Student: A glutamate on a target helix sits where both antibody chains reach it. The target is a bacterial DUF2622 domain-containing protein: MASFTIRVVLHDADWEEYAELHQYMEEKGFSRTITSKSGVTYALPDAEYNFAGDEKLEDVLILAKAAAAKTKRRHSILVTESKGRTWSNLSPQV

The starting antibody Fv, numbered sequentially along each chain, is: VH: EVTLKESGPALVKPTQTLTLTCTFSGFDLEDVNMRAGWIRQPPGKALEWLANILYFDQIYYNPSLKNRLTISKDTSKNQVVLTMTNMDPVDTATYYCARIQRNAFDVWGQGTMVTVSS VL: DIQMTQSPSSLSASVGDRVTITCLASEDDGGDRAWYQQKPGKAPKLLIYAEGILFSGVPSRFSGSGSGTDYTLTISSLQPEDFATYYCQQDYKRTFTFGGGTKVEIK

The two are predicted to dock like this:
Amino acid sequence: MASFTIRVVLHDADWEEYAELHQYMEEKGFSRTITSKSGVTYALPDAEYNFAGDEKLEDVLILAKAAAAKTKRRHSILVTESKGRTWSNLSPQV
Amino acid sequence: EVTLKESGPALVKPTQTLTLTCTFSGFDLEDVNMRAGWIRQPPGKALEWLANILYFDQIYYNPSLKNRLTISKDTSKNQVVLTMTNMDPVDTATYYCARIQRNAFDVWGQGTMVTVSS
Amino acid sequence: DIQMTQSPSSLSASVGDRVTITCLASEDDGGDRAWYQQKPGKAPKLLIYAEGILFSGVPSRFSGSGSGTDYTLTISSLQPEDFATYYCQQDYKRTFTFGGGTKVEIK
């Protein structure tokens, strides 16, 4: 089980298309949140996603591309396999 | 190791309502969301998707059957429930539940045969 | 509604053969394919998800590819345990649709 951070940018897209992207990403197992060791869940910065799984780095990219492709927009994607994540000033969520 | 098991009646009369229950056993961390779908297969025929229940309880139905189907979940019992109204002999099939991961059915129950006849 | 045409509906092949199964969708929403194997009396098993990711434990002789409305499943060297029925599946606007199936039989 590895952790990944993913950035997805849609080109020439509006807010509605980004809302659709978020749902397509969620369906593939990508989350816009990250949970601290103390159990508090935070919203990630815009365009960033969290993923945990047994997939290889290259397969995580394939998953993200499959989700982004459903928007029918040109997209740029960066996938990073993370040793750890830390943050400041992210908004807590329920 | 996650397993799913369908339960419900083997015989239903025409016009009756079918209720099928899918019970999750042997959990991993992702199973707490209980994303699942129902699929049926008439004898000797192809698979037919019926319904999905997803994260945040988003629900989607096969459009040709939408007015007959209800899917729900009961997390206290680790169950996903399908209800199908107004059963007809053409609905005779094996009914499967399956877990949804990565937008695919990665774990399937063994299936339960439902016969609709007088 | 999306329609899925899977071809051929059946084929006969020998151990060691290269087998290709095609799934054609009537519309493309940028979606991907899943592929399933089903043996008689058994539930289906996932082989491939997303565009071409092998599910855990699936042999590398299985591969999926395609774009737009055309997708294929390839078995590079057919083995005795591969005689089964294969189904494609696509999600379209969050409705799932299965192809009609392809039965792979021993020649």

Tutor: That is target Glu27. Every structure and outcome here comes from computational prediction, not from an assay. Each design is compared with the template, the best so far.

Student: Heavy-chain Arg102 pairs with target Glu55, hydrogen-bonds to the Ala52 backbone and rests against Phe51 and Leu63. Heavy-chain Ile59 has no lasting contact, and light-chain Gly31 grazes target Lys70. What comes of heavy-chain Ile59Lys/Arg102Tyr with light-chain Gly31Asp?

Tutor: Predicted binding is about the same, so the template stays. The pose shifts: Tyr102 meets target Glu55 and Asp59, and heavy-chain Arg35 takes over the Glu55 salt bridge, perhaps compensating.

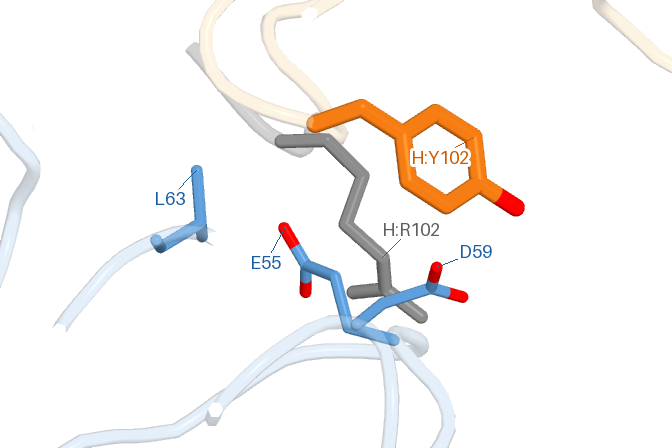
Heavy-chain Arg102Tyr (old side chain gray, new orange) with target Glu55, Asp59 and Leu63 (blue), the old binder overlaid on the new pose. In every panel, a dashed line is a polar contact in that particular model; the description keeps to bonds found in a majority of the models.

Student: Light-chain Arg94 touches target Gln23 and Tyr24 and pairs with Glu27. What about Arg94Ser there, with heavy-chain Arg102Leu?

Tutor: This design is predicted to bind about as tightly, and is not kept. In a shifted pose, Leu102 meets target Glu55 and Asp59, and Ser94 hydrogen-bonds to Glu27. Heavy-chain Arg35 may again compensate.

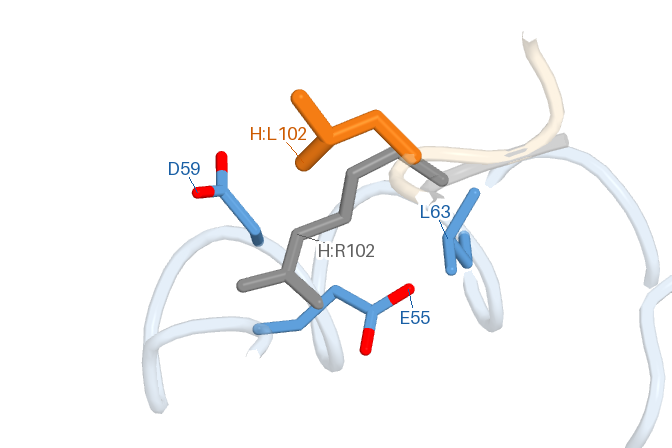
Heavy-chain Arg102Leu with target Glu55, Asp59 and Leu63, the old binder overlaid on the new pose.

Student: And heavy-chain Tyr55His/Gln58Arg? Tyr55 leans on target Glu26, and Gln58 hydrogen-bonds to target Gln23.

Tutor: It is predicted to bind more tightly and becomes the template. His55 hydrogen-bonds to target Glu26, while Arg58 forms salt bridges with Glu26 and Glu27. A positive charge plausibly suits these adjacent acids, though either replacement could contribute.

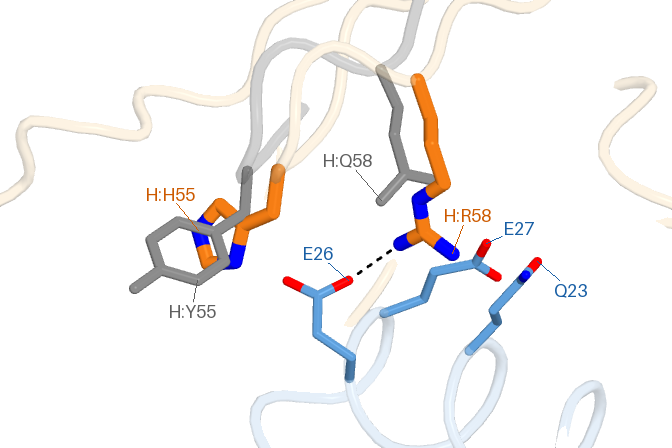
Heavy-chain Tyr55His/Gln58Arg with target Gln23, Glu26 and Glu27.

Student: Light-chain Asp32 now pairs with target Lys28 and Lys70, and Gly31 brushes target Ala66. What does Gly31Asp/Asp32Asn do?

Tutor: The design is predicted to bind more weakly. Asp31 gains nothing, and Asn32 hydrogen-bonds to target Lys28 and the Ala66 backbone. The cost may lie in the lost salt bridges or the glycine's lost flexibility.

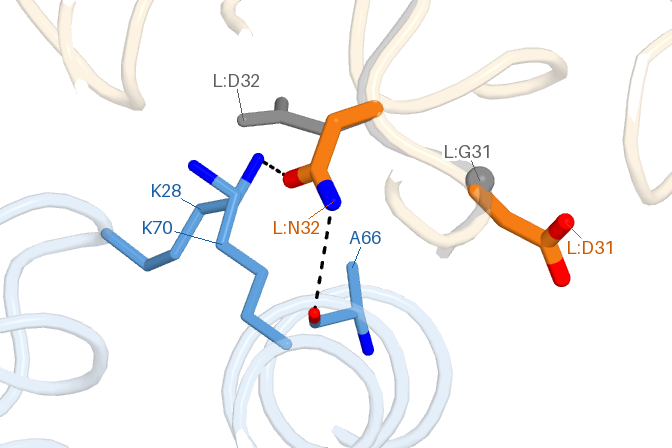
Light-chain Gly31Asp/Asp32Asn with target Lys28, Ala66 and Lys70.

Student: Light-chain Tyr49, a framework residue, hydrogen-bonds to target Glu55 and lies against Leu63. Suppose Tyr49Leu accompanies heavy-chain Arg58Ser?

Tutor: Weaker binding is predicted. Ser58 loses both glutamates, and Leu49 only skims target Leu63. Both seem too short to replace the polar contacts, and leucine lacks a hydroxyl.

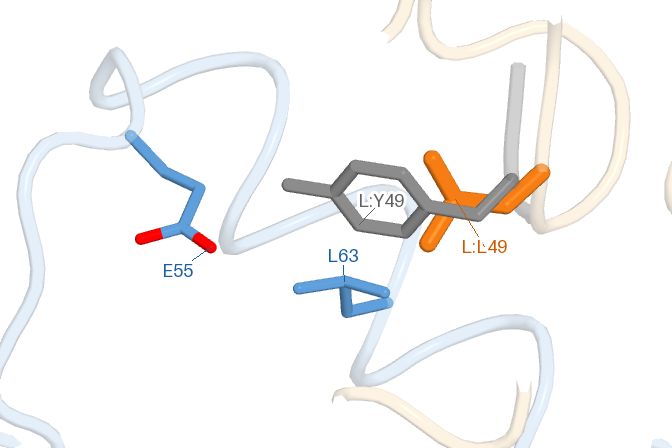
Light-chain Tyr49Leu with target Glu55 and Leu63.

Student: Heavy-chain Arg35 grazes target Glu26 and Glu27, and heavy-chain Leu54 rests on Glu27. How does Arg35Asn/Leu54Tyr fare with light-chain Asp32Asn, beside the lysines?

Tutor: This one is predicted to bind more tightly, and all three replacements carry forward. Tyr54 lies against target Glu27, while Asn35 has no stable contact. Asn32 again bonds to target Lys28 and Ala66, and light-chain Asp91 gains a salt bridge to Lys28. Since Asp32Asn also appears in a design that fares worse, its companions evidently matter.

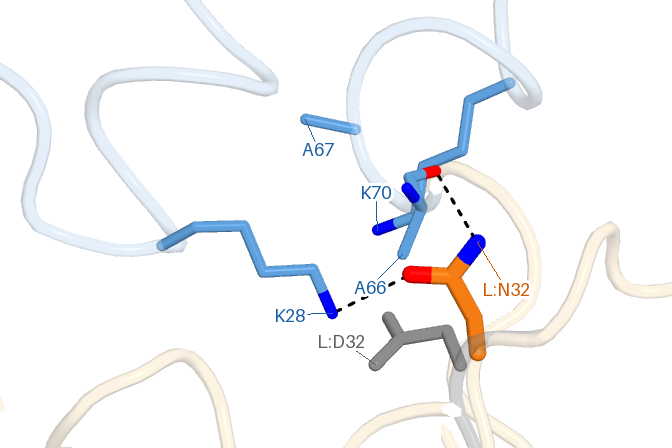
Light-chain Asp32Asn with target Lys28, Ala66, Ala67 and Lys70.

Student: What about heavy-chain Glu30Leu/Arg102Trp with light-chain Asn32Val? Glu30 has no regular partner, while Arg102 holds target Glu55 and Asn32 holds Lys28 and Ala66.

Tutor: It is predicted to bind far more weakly, and no reliable pose emerges. Losing the arginine's charge and the asparagine's hydrogen bonds is a plausible cause.

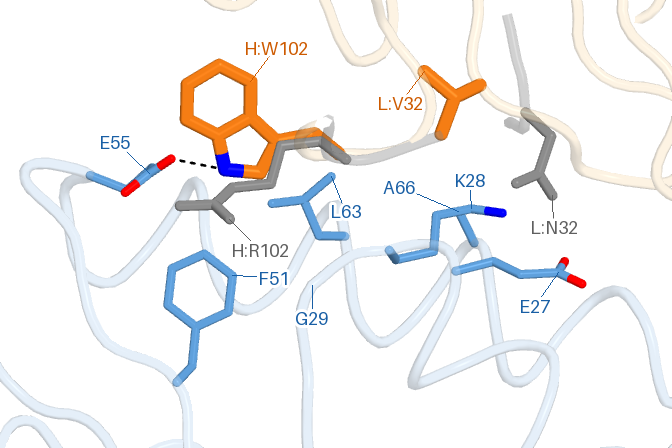
Heavy-chain Arg102Trp and light-chain Asn32Val with target Lys28, Phe51, Glu55, Leu63 and Ala66.

Student: Heavy-chain Tyr54 and Arg58 both meet target Glu27. What if the arginine moves, through Tyr54Arg/Arg58Asn?

Tutor: Predicted binding is much weaker. Arg54 touches target Glu27 without a salt bridge, and Asn58 scarcely reaches Gln23. The charge's placement appears to matter.

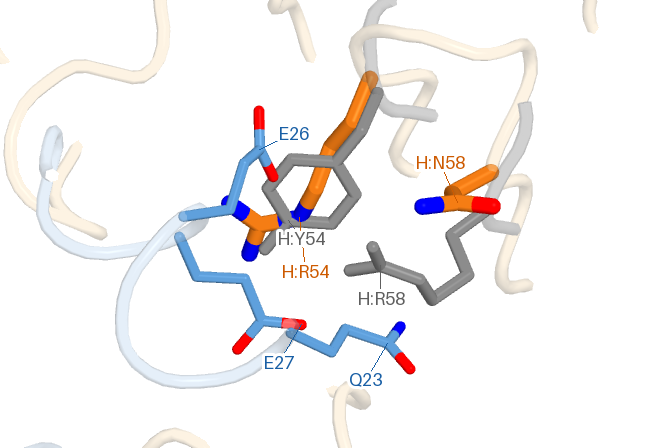
Heavy-chain Tyr54Arg/Arg58Asn with target Gln23, Glu26 and Glu27.

Student: And heavy-chain Arg102Tyr with light-chain Asn32Val, changing the partners of target Glu55 and Lys28?

Tutor: That design is predicted to bind far more weakly, with no dependable pose. Tyr102 is tolerated in the starting design, so the valine, or the absence of heavy-chain Arg35 as a substitute, may be responsible.

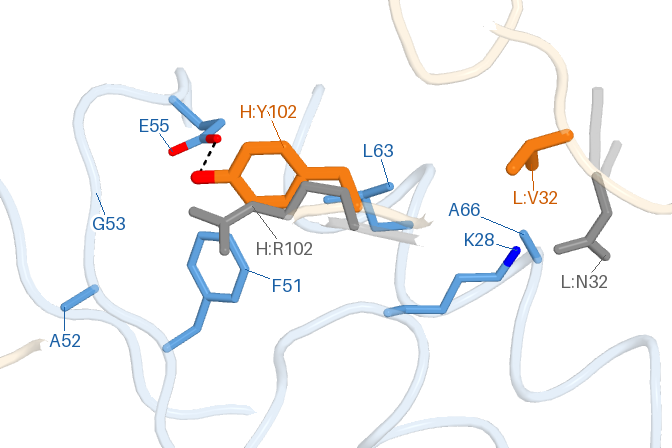
Heavy-chain Arg102Tyr and light-chain Asn32Val with target Lys28, Phe51, Glu55, Leu63 and Ala66.

Student: Heavy-chain Asn103 bonds backbone to backbone with target Glu27 and touches Lys28, while light-chain Arg94 now bonds only to Gln23. What follows from heavy-chain Arg102Tyr/Asn103Ser with light-chain Arg94Tyr?

Tutor: Much weaker binding is expected, and the pose is uncertain. Light-chain Asn32 is intact here, which casts suspicion on the altered heavy-chain loop without isolating it.

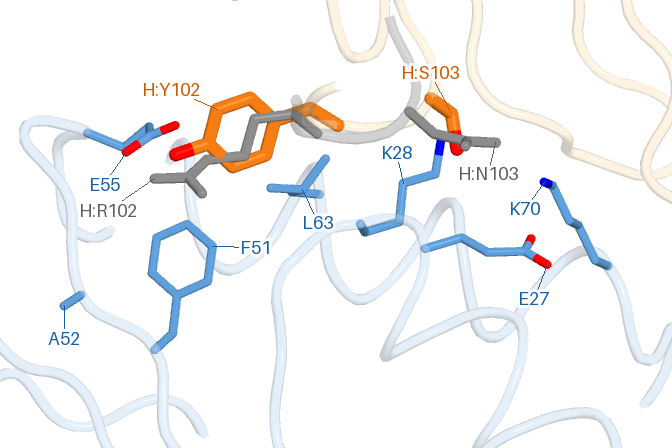
Heavy-chain Arg102Tyr/Asn103Ser, overlaid on the template's pose, with target Glu27, Lys28, Phe51 and Glu55.

Student: Light-chain Asp91 pairs with target Lys28 and Lys70, which Asn32 also touches. How about Asn32Asp/Asp91Glu?

Tutor: The pair is predicted to bind far more weakly. Asp32 bridges to both lysines but loses target Ala66, and Glu91 keeps only Lys70. Fit seems to count for more than added charge.

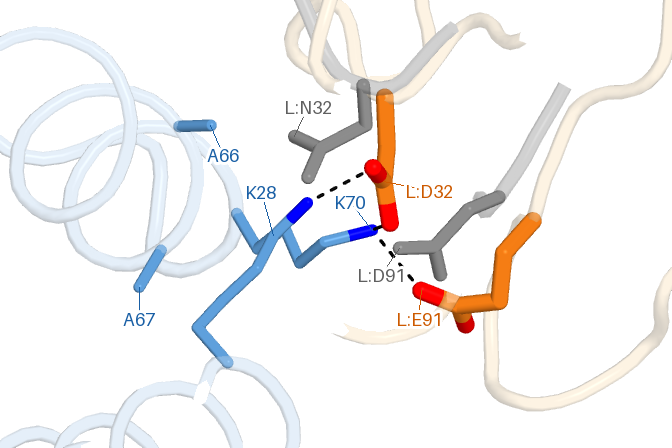
Light-chain Asn32Asp/Asp91Glu with target Lys28, Ala66, Ala67 and Lys70.

Student: Take heavy-chain Tyr54Ser/Asn103Pro, both at target Glu27, with light-chain Gly30Asp, where glycine skims Ala66 and Ala69. What happens?

Tutor: Predicted binding falls steeply, leaving no trustworthy pose. Proline lacks a backbone NH and could distort the loop, while serine gives up the ring's surface.

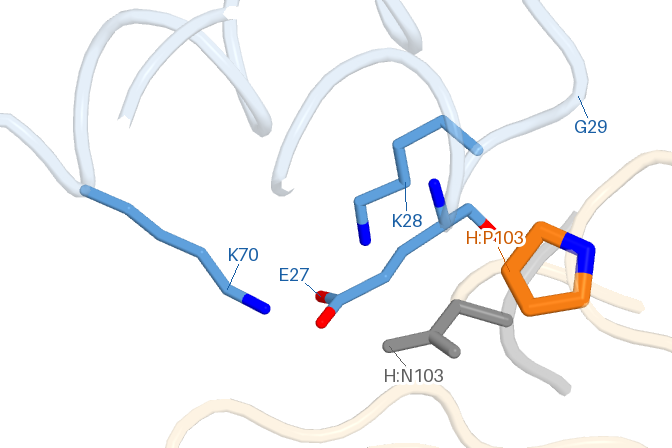
Heavy-chain Asn103Pro with target Glu27, Lys28, Gly29 and Lys70.

Student: And light-chain Asp28Glu/Gly31Glu/Asp91Glu? Asp28 makes a backbone hydrogen bond to target Lys72, Gly31 lies near Ala66, and Asp91 holds Lys28 and Lys70.

Tutor: It is predicted to bind much more weakly. Glu28 loses its contact, Glu31 hardly engages, and Glu91 retains only target Lys70. Light-chain Asn32 also leaves target Ala66, suggesting that the longer side chains disturb the fit.

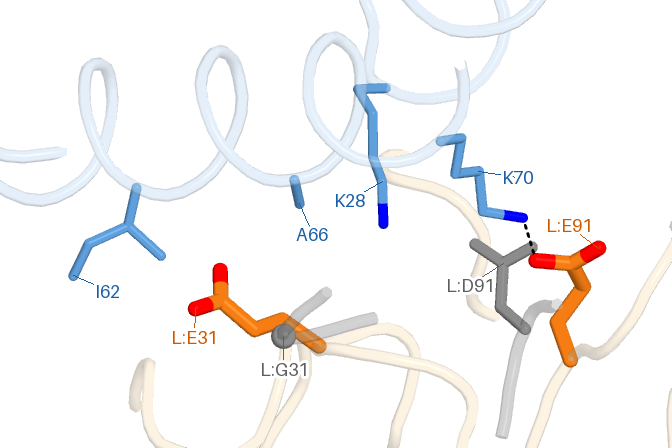
Light-chain Gly31Glu/Asp91Glu with target Lys28, Ile62, Ala66 and Lys70.

Student: Heavy-chain Tyr60 now hydrogen-bonds to target Glu27. What of heavy-chain Tyr60Lys/Arg102Tyr with light-chain Asp28Tyr, which also changes partners of target Glu55 and Lys72?

Tutor: Far weaker binding is predicted, without a settled pose to explain it. Arg102Tyr is again a suspect, but three contact points change together.

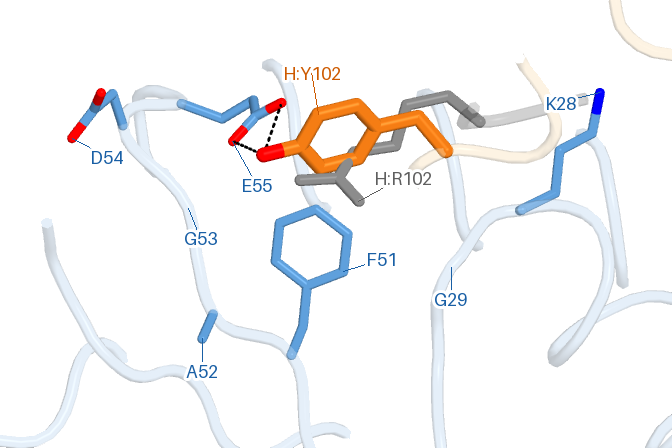
Heavy-chain Arg102Tyr with target Lys28, Phe51, Ala52 and Glu55.

Student: What about heavy-chain Asn103Asp, against target Glu27 and Lys28, with light-chain Gly30Ser, near Ala69?

Tutor: This design is predicted to bind more weakly. Ser30 settles against target Ala69. Asp103 keeps the backbone bond and gains salt bridges to target Lys28 and Lys70, but repulsion from nearby Glu27 may outweigh them.

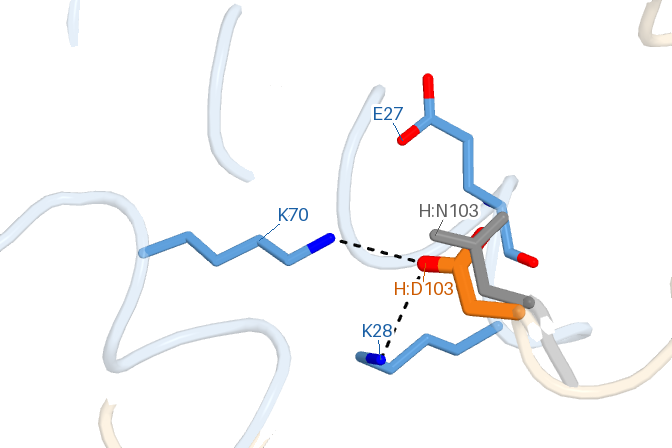
Heavy-chain Asn103Asp with target Glu27, Lys28 and Lys70.

Student: Heavy-chain Arg58 pairs with the target's glutamates, and light-chain Asp91 with its lysines. How does Arg58Leu with Asp91Glu do?

Tutor: It is predicted to bind far more weakly. Leu58 touches only target Gln23, while Glu91 loses Lys28 and approaches Glu27. Poorer charge pairing on both sides probably explains it.

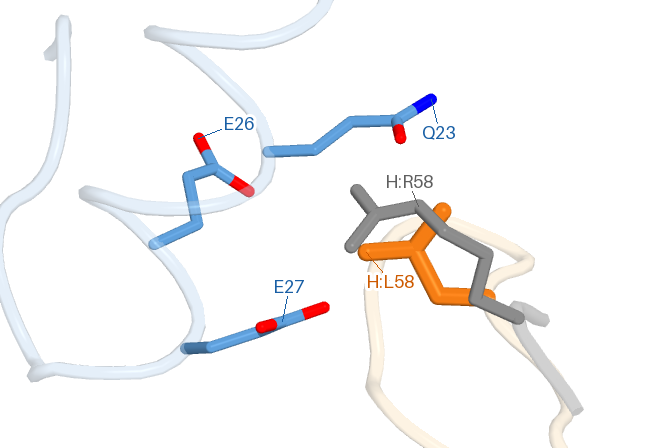
Heavy-chain Arg58Leu with target Gln23, Glu26 and Glu27.

Student: Light-chain Ile53 nestles against target Asp59 and Ile62. What does light-chain Ile53Thr/Asp91Glu give?

Tutor: Much weaker predicted binding, and no clear pose. Threonine offers less nonpolar surface, but every design with Glu91 fares badly, so its own effect is unresolved.

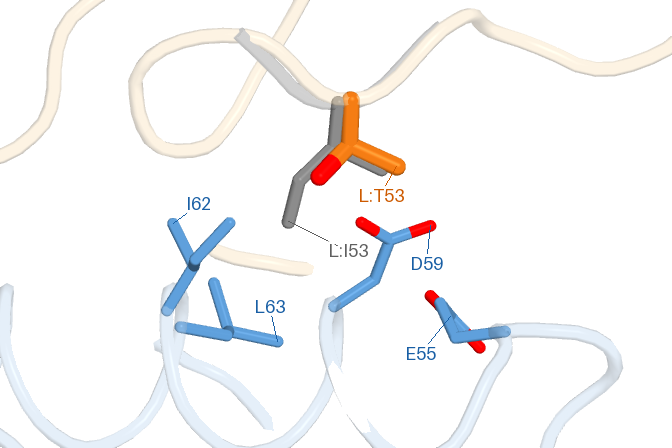
Light-chain Ile53Thr, overlaid on the template's pose, with target Glu55, Asp59, Ile62 and Leu63.

Student: Light-chain Lys93 lightly touches target Tyr24, Glu27, Lys70 and Lys72. What about light-chain Ile53Arg/Lys93Gln with heavy-chain Arg58Thr?

Tutor: The combination is predicted to bind far more weakly and cannot be placed reliably. Losing Arg58's salt bridges likely contributes, and arginine may suit target Ile62 poorly.

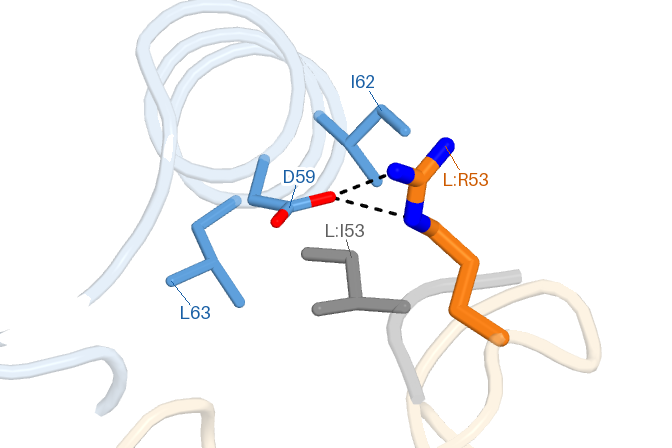
Light-chain Ile53Arg with target Asp59, Ile62 and Leu63.

Student: Which design is best overall?

Tutor: The one with heavy-chain Arg35Asn/Leu54Tyr/Tyr55His/Gln58Arg and light-chain Asp32Asn, which is predicted to bind far more tightly than the start, in a confidently modelled pose: VH: EVTLKESGPALVKPTQTLTLTCTFSGFDLEDVNMNAGWIRQPPGKALEWLANIYHFDRIYYNPSLKNRLTISKDTSKNQVVLTMTNMDPVDTATYYCARIQRNAFDVWGQGTMVTVSS VL: DIQMTQSPSSLSASVGDRVTITCLASEDDGGNRAWYQQKPGKAPKLLIYAEGILFSGVPSRFSGSGSGTDYTLTISSLQPEDFATYYCQQDYKRTFTFGGGTKVEIK

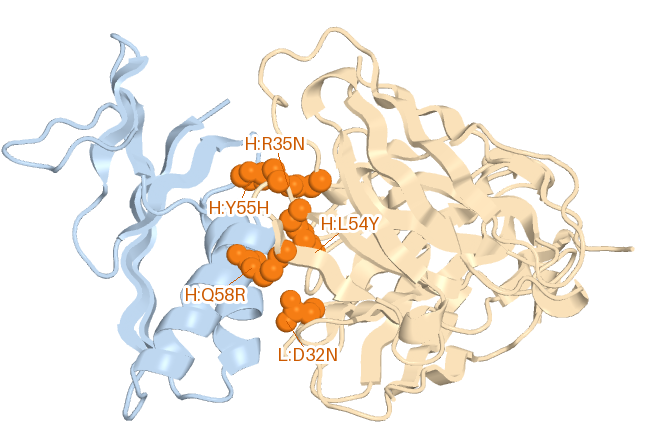
The whole final complex, target pale blue and binder pale orange, with side chains that differ from the start as orange spheres.

Student: So what does this target want from a binder?

Tutor: The predictions favor precisely placed charges: heavy-chain Arg58 at target Glu26 and Glu27, heavy-chain Arg102 at Glu55, and the short light-chain Asp91 at Lys28 and Lys70. Around these, they favor neutral asparagines at heavy-chain 103 and light-chain 32, heavy-chain Tyr54 and Tyr60 against target Glu27, light-chain Tyr49 at Glu55, and nonpolar light-chain Ile53 against Ile62.

Because the replacements come in groups, each preference is an inference. The predictions argue against removing either arginine from this design, lengthening light-chain Asp91, or putting an acid at heavy-chain 103 beside target Glu27.